Side-chain replacements in a nanobody against phage regulatory protein Rha

The target is phage regulatory protein Rha from Eubacteriales, possibly a single domain of it: MNELTVINHNGQLLIDSREVARITDKDHSNLMRDIRGYIDILDTPDSNLKAANFFIESTYMDRQNQERRCYLLTRKGCDMVANKMTGEKGGEMI

The starting nanobody, numbered sequentially along its chain, is: QVQLVESGGGLVQVGGSLRLSCVVSGSISDLPIIGWYRQAPGKRREMVADILRGGNAEYAGSVKGRFTISRDNAKKTSYLQMNNVKPEDTGVYYCRLSNGEVYWGQGTQVTVSS

Predicted complex (target, then binder):
Amino acid sequence: MNELTVINHNGQLLIDSREVARITDKDHSNLMRDIRGYIDILDTPDSNLKAANFFIESTYMDRQNQERRCYLLTRKGCDMVANKMTGEKGGEMI
Amino acid sequence: QVQLVESGGGLVQVGGSLRLSCVVSGSISDLPIIGWYRQAPGKRREMVADILRGGNAEYAGSVKGRFTISRDNAKKTSYLQMNNVKPEDTGVYYCRLSNGEVYWGQGTQVTVSS
Repeated sequence: MNELTVINHNGQLLIDSREVARITDKDHSNLMRDIRGYIDILDTPDSNLKAANFFIESTYMDRQNQERRCYLLTRKGCDMVANKMTGEKGGEMI
Repeated sequence: QVQLVESGGGLVQVGGSLRLSCVVSGSISDLPIIGWYRQAPGKRREMVADILRGGNAEYAGSVKGRFTISRDNAKKTSYLQMNNVKPEDTGVYYCRLSNGEVYWGQGTQVTVSS
């Protein structure tokens, strides 16, 4: 139940945003909103950055068998989310 | 090998309607997430709407109630019905497909005039 579920996609390890939300004790809807904000920053017209290097859009079927949106996070995506959460939690600890 | 071709753009009067189409072709059989983005000059490209394979759609707040996205899975086509258009809807409209990779069309210009 506490195992990290990792997806292998063409040699790249990806983690489902639902799993990231579970591990970090964060609401999945709030995490999705945060990631969309990060994608908006990464996908600027003048940037060499590519949001797909961090977050890959995907879907899943929820418990009511309704199709829902999620993200698959690369290592860079996980690092970005972790840094933002650390900053927020670090500020509260100080 | 995957191409997205937009059509239906053009000049439309304030309060009018316009329907955009995006046809997906190439070596792809499944369109999990297809949608529309737009970009006005000097602004970032922004999401307008997208729709999942099963028909679940999301919209930007600025277009809710005015725009409707739909799809025809058999034709690999997405439609954006734009009603009650406003000057701020002016921009280049891009079709976007996400299936683990992201594909963009070349865009179609929509110009709203008074």

All structures and binding changes described here are computational predictions, and none has been measured.

1. What D50T and E58G produce in the binder's CDR2 is weaker predicted binding. In the starting design, which serves as the first reference, both acidic residues form salt bridges with the target's R69. The variant cannot be placed reliably on the target. Removing both negative charges beside this arginine is a plausible cause, and the pair is not kept.

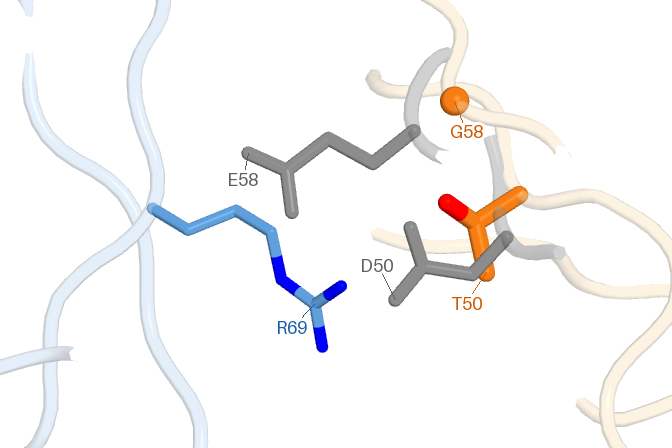
D50T and E58G near the target's R69, with old side chains in gray, new ones in orange and target residues in blue. Dashes in these pictures mark polar contacts in a single prediction; the text follows the consensus of the predictions, so the two can differ.

2. Predicted affinity for the G54R, E58L variant goes up. The binder's R54 keeps the glycine's backbone hydrogen bond to target E67, while its long side chain lies against target M61 and bonds to the backbone of N65. Binder L58 gives up the salt bridge but still packs against R69, and binder R53 gains hydrogen bonds to T59 and E67. The wider CDR2 contact probably explains the gain. Both replacements enter the reference.

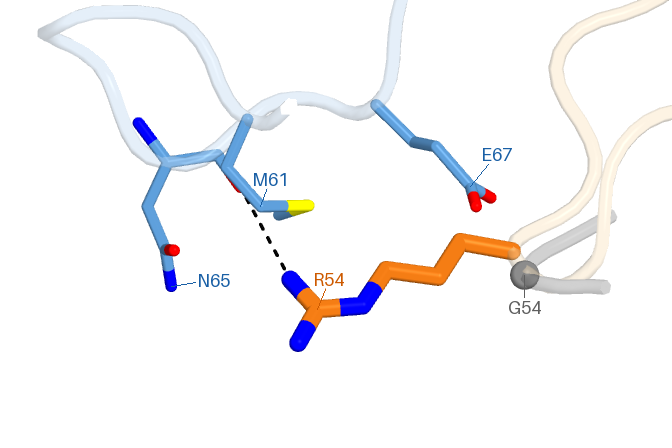
G54R with target residues M61, N65 and E67.

3. It would seem that R54S and S98W leave predicted affinity much lower. In the reference, binder R54 reaches target M61 and N65, and S98 in CDR3 hydrogen-bonds to target E57. No dependable complex emerges for the variant. Serine is probably too short for the first role and tryptophan may be too bulky for the second. Neither is retained.

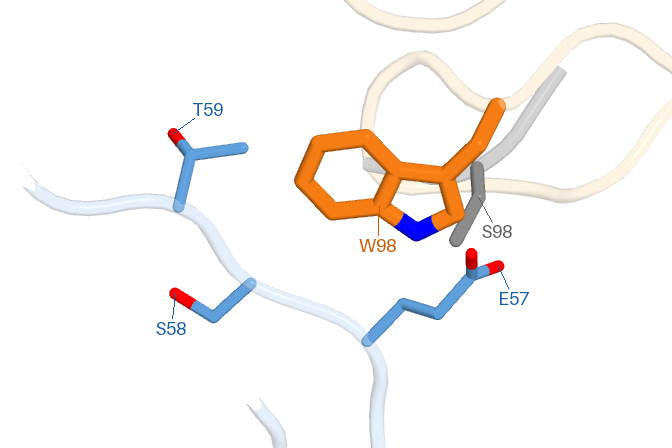
S98W with target residues E57, S58 and T59.

4. The replacements L52G and R53W produce far weaker modelled binding. The binder's L52 ordinarily rests on target T59 and the stretch from E67 to R69, while its R53 bonds to T59 and pairs with the charge of E67. The variant has no well-defined binding position, presumably because nonpolar packing and a salt bridge are removed together. The reference stands.

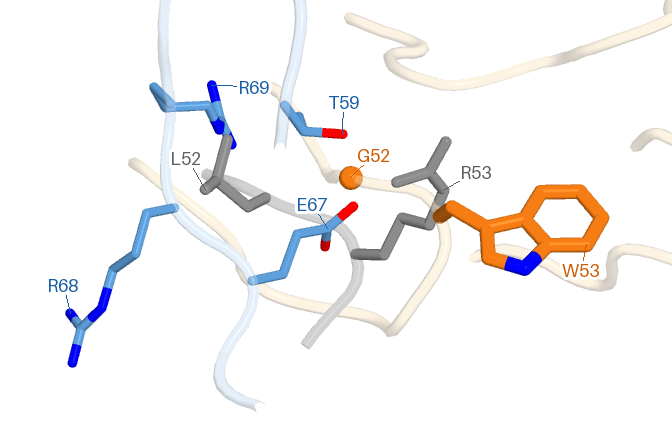
L52G and R53W with target residues T59, E67, R68 and R69.

5. For the D50E, L58I variant, predicted affinity drops sharply. Binder E50 keeps the salt bridge to target R69 and adds one to R36, but I58 only grazes R69, where leucine packed against it. Hydrogen bonds from binder R53 to T59 and from the N56 backbone to R69 disappear. Even these conservative changes appear to disturb the fit of CDR2, and both are dropped.

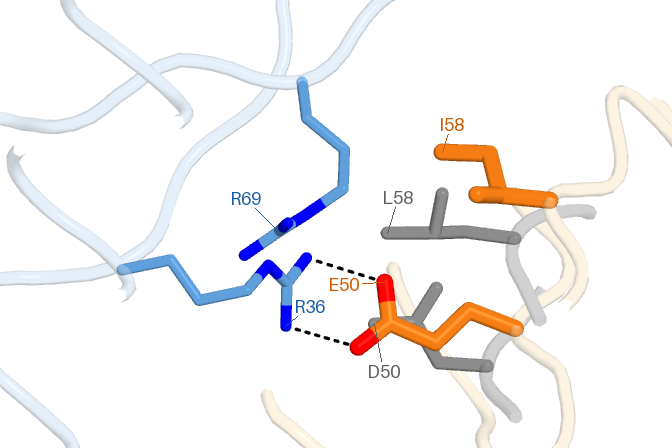
D50E and L58I with target residues R36 and R69.

6. With N56E and A57Q in CDR2, the model leaves affinity lower. The binder's N56 hydrogen-bonds to the backbone of target E67 and, through its own backbone, to R69. Glutamate trades these bonds for a salt bridge with R69, while binder Q57, like alanine, hardly meets the target. Binder R53 also loses its bond to T59. The new charge pair apparently fails to repay these losses, and the reference is unchanged.

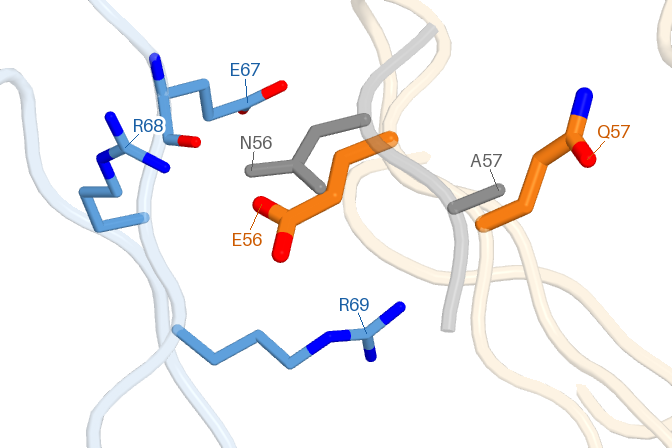
N56E and A57Q with target residues E67, R68 and R69.

7. What R54N and N56W produce is much weaker predicted binding. Binder N54 bonds to the backbone of target E67 but lacks arginine's contacts with M61 and N65. Binder W56 packs against target R68 and forfeits asparagine's bond to E67. The neighbouring L52 and R53 both lose contact with target T59, which suggests that the loop sits less well. The pair is set aside.

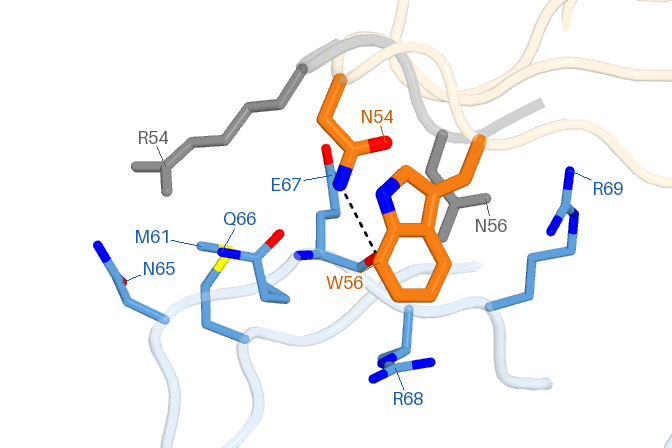
R54N and N56W with target residues M61 and N65 through R69.

8. Predicted affinity for the N56Y, A57I variant falls a long way. The binder's Y56 hydrogen-bonds to target R68 in place of asparagine's bonds to E67 and R69, and its I57 finds no lasting partner. Binder L58 also stops packing against R69. As in the preceding trial, a large ring at position 56 may unsettle the surrounding contacts, though it is not tested alone. Neither replacement is kept.

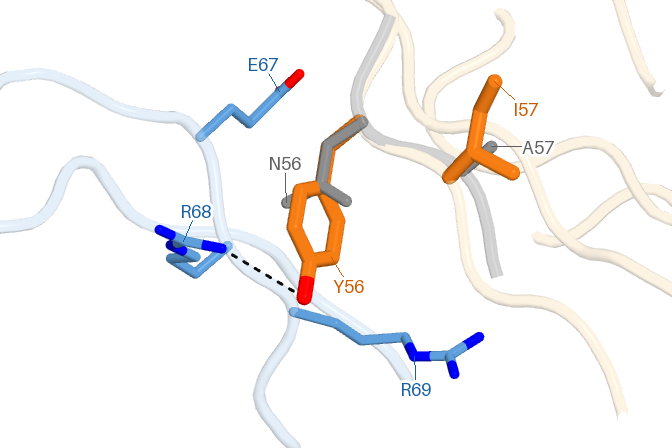
N56Y and A57I with target residues E67, R68 and R69.

9. It would seem that N99A and V102Y, both in CDR3, leave predicted affinity higher. Where valine only brushed target E57, binder Y102 packs against A52, I56 and E57 and hydrogen-bonds to the E57 backbone. Binder A99 lightly touches target H9, where asparagine had no stable contact. The binder shifts, bringing its E101 onto H9, although its N56 loses the bond to target E67. Tyrosine, with both a broad ring and a hydroxyl, is the likelier contributor. Both replacements join the reference.

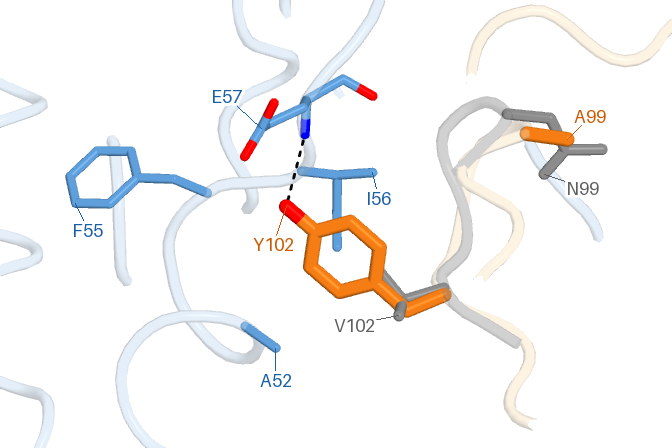
V102Y and N99A with target residues A52, F55, I56 and E57, the old binder laid onto the new pose.

10. Together, L52G and S98F produce far weaker modelled binding. Glycine strips away the binder side chain that packs against target T59, E67 and R69, and phenylalanine puts a ring where serine just reaches target E57. No reliable arrangement of the complex is found. The result echoes trials 3 and 4, but again cannot be assigned to either position. The reference remains.

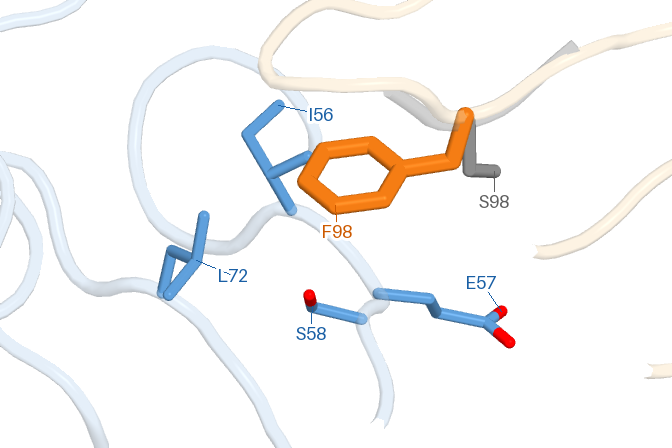
S98F with target residues I56, E57, S58 and L72, the variant laid onto the earlier design's pose.

11. Predicted affinity for the I33F, Y102R variant goes down steeply. In CDR1, F33 covers the same target residues as isoleucine, E57 to T59. Binder R102 forms a salt bridge with target D43 but abandons tyrosine's packing and backbone bond. The binder moves, and its R53, R54 and E101 lose hydrogen bonds. A charge seems a poor substitute for the ring at 102, and the pair is discarded.

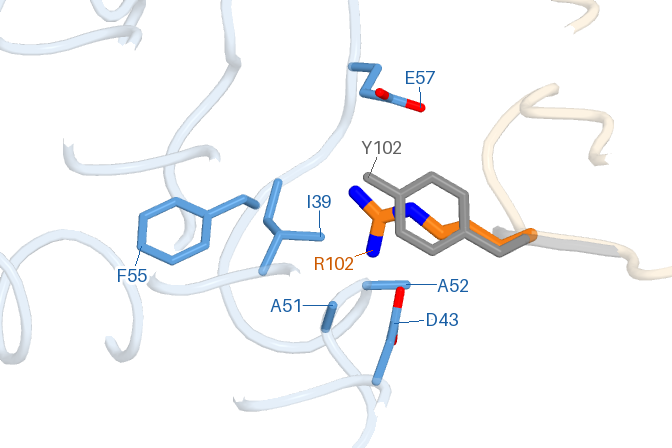
Y102R with target residues I39, D43, A51, A52, F55 and E57, the old binder laid onto the new pose.

12. The replacements D50G and Y103F appear to leave predicted affinity lower. Glycine relieves the close approach of binder D50 to the like-charged target E57, but also removes the salt bridge with R69. Binder F103 loses tyrosine's faint contact with target H9 and N10, and the binder shifts. The salt bridge may be worth more than the repulsion costs. Neither change is carried forward.

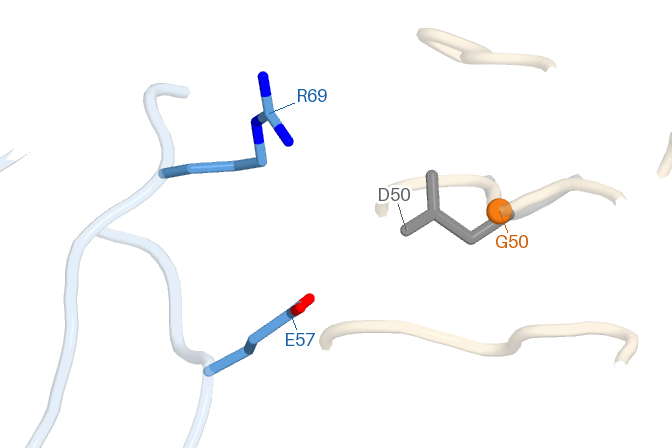
D50G with target residues E57 and R69.

13. What D50Y and E101H produce is a large loss of predicted binding. Binder Y50 packs against target R69 and hydrogen-bonds to it, but offers no opposite charge, and binder L58 loses its packing there. Binder H101 only skims target H9 and I56, whereas glutamate bonded to H9 and N10. Both sites seem better served by a carboxylate, and the reference stands.

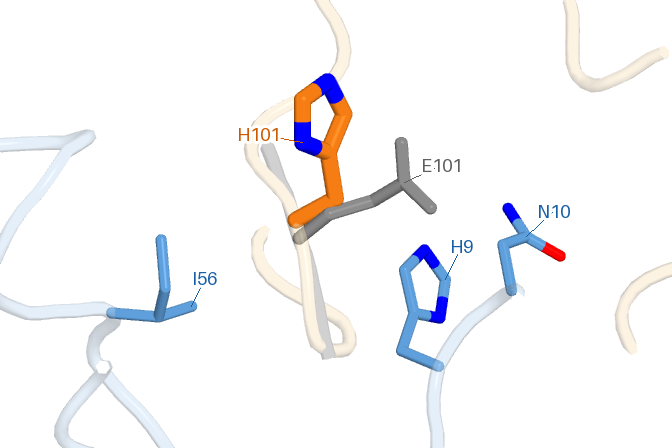
E101H with target residues H9, N10 and I56.

14. For the R54G, Y102V variant, which restores the starting residues at both positions, predicted affinity goes far down. Binder G54 keeps only its backbone bond to target E67, and V102 scarcely touches target E57. The binder shifts, and its E101 loses the bond to H9. Since L58 and A99 are still present, the result supports a role for R54, Y102 or both in the earlier gains. The reference keeps them.

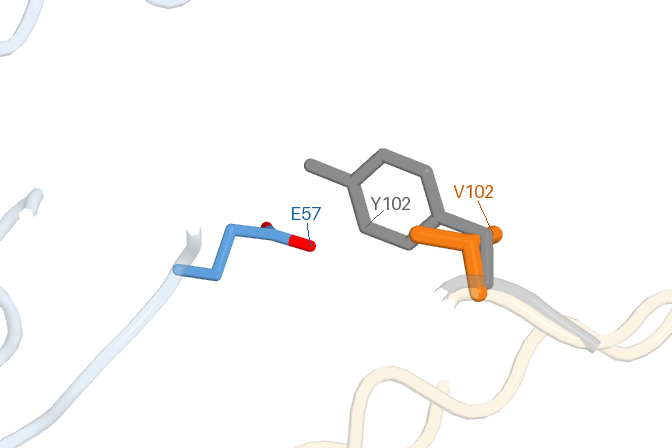
Y102V with target residue E57, the old binder laid onto the new pose.

15. It would seem that R54S and Y102T likewise leave predicted affinity much lower. Binder S54 packs against and bonds to target E67 but does not reach M61 or N65, and T102 makes no persistent contact. As the binder moves, its E101 loses packing and bonding to target H9. Small hydroxyl side chains apparently cannot span these gaps, and neither is adopted.

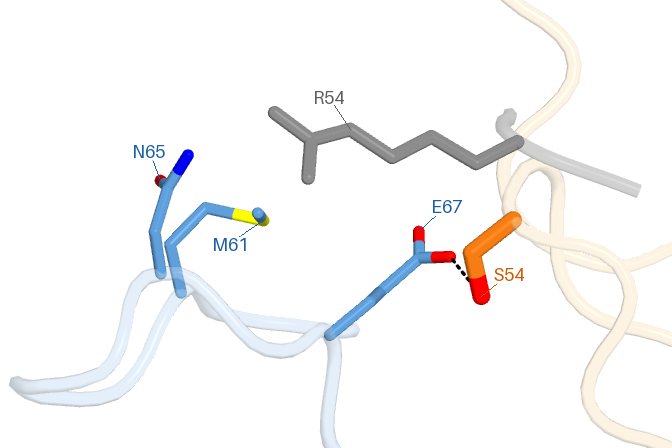
R54S with target residues M61, N65 and E67.

16. The pair I33K and R96K produces far weaker modelled binding. In CDR3, K96 preserves arginine's salt bridge with target E57. Binder K33 also pairs with E57, but loses isoleucine's packing on target S58 and T59 and approaches the positive R69. The binder shifts, and its R53 loses the bond to T59. With opposite target charges so near each other, position 33 may be better left nonpolar. The reference is retained.

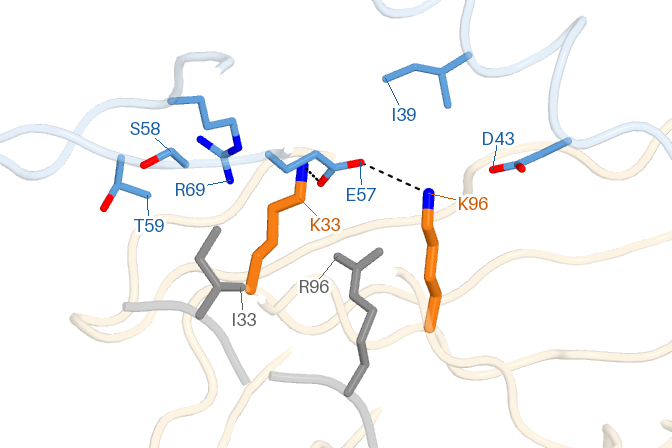
I33K and R96K with target residues I39, D43, E57, S58, T59 and R69.

17. Predicted affinity for the G100S, E101N variant goes down. The binder's G100 lightly touches target H9, L14, I56 and L72, and serine packs against H9 alone. Binder N101 loses glutamate's hydrogen bonds to H9 and N10 and barely meets the surface. Those lost bonds probably outweigh the added packing, so both replacements are dropped.

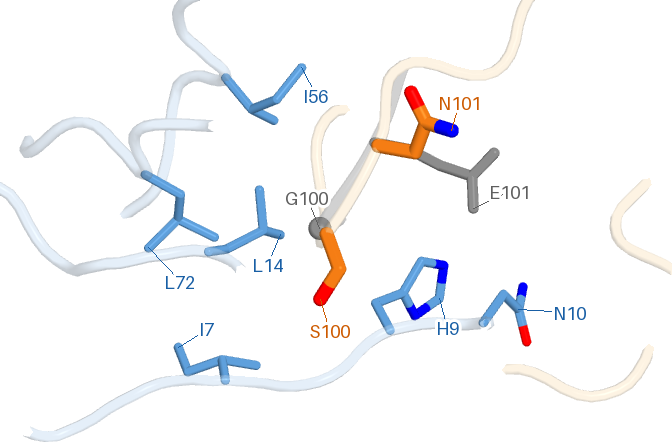
G100S and E101N with target residues I7, H9, N10, L14, I56 and L72.

18. It would seem that L58T and G100Y leave predicted affinity higher. Binder T58 exchanges leucine's packing on target R69 for a hydrogen bond. Binder Y100 lies against target I7, H9, L14 and L72, a largely nonpolar patch with which glycine had only glancing contact. Covering that patch is a likely source of the gain, although threonine may share in it. This variant becomes the reference.

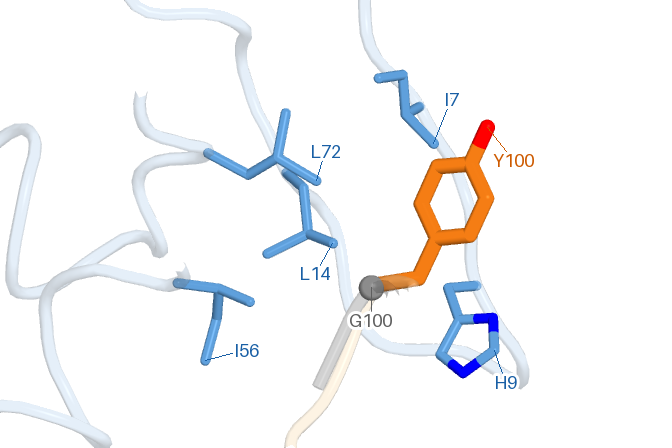
G100Y with target residues I7, H9, L14, I56 and L72.

The design from trial 18 is the best overall, with a confidently modelled interface and much stronger predicted binding than the start. It differs from the starting nanobody by G54R, E58T, N99A, G100Y and V102Y: QVQLVESGGGLVQVGGSLRLSCVVSGSISDLPIIGWYRQAPGKRREMVADILRRGNATYAGSVKGRFTISRDNAKKTSYLQMNNVKPEDTGVYYCRLSAYEYYWGQGTQVTVSS

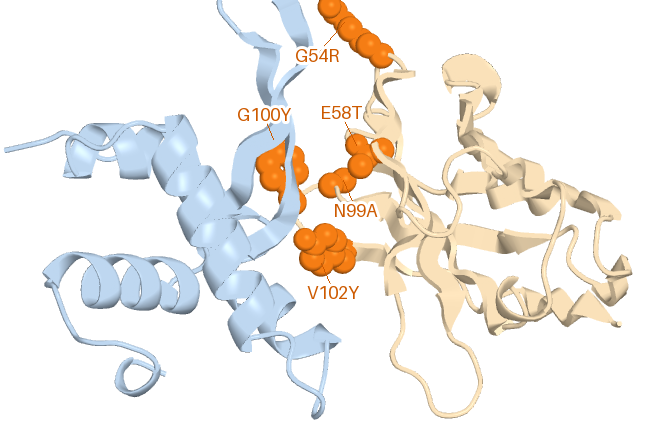
The whole final complex, with the target in pale blue, the binder in pale orange and side chains that differ from the start as orange spheres.

The predictions favor a binder that holds the target's strands with both CDR2 and CDR3, though the paired replacements leave each position's share uncertain. In CDR2, they favor aspartate at 50 opposite target R69, leucine at 52 for packing, arginine at 53 for T59 and E67, and a long arginine at 54 to reach M61 and N65. Asparagine is preferred at 56, and position 58 accepts leucine or threonine against R69.

Around target E57, the favored binder has nonpolar I33, positive R96 and small S98. The rest of CDR3 is best served by tyrosine at 100 over the target's I7, L14 and L72, glutamate at 101 beside H9, and tyrosine at 102 against A52, I56 and the E57 backbone. Framework R44 adds contact with target D43 and P45.

The predictions disfavor shortening binder residues 52, 54 or 102, placing rings at 56 or 98, and replacing the acids at 50 or 101. They also argue against adding a salt bridge at the expense of existing packing or hydrogen bonds, since variants that do so at 33, 50, 56 and 102 all have lower predicted affinity.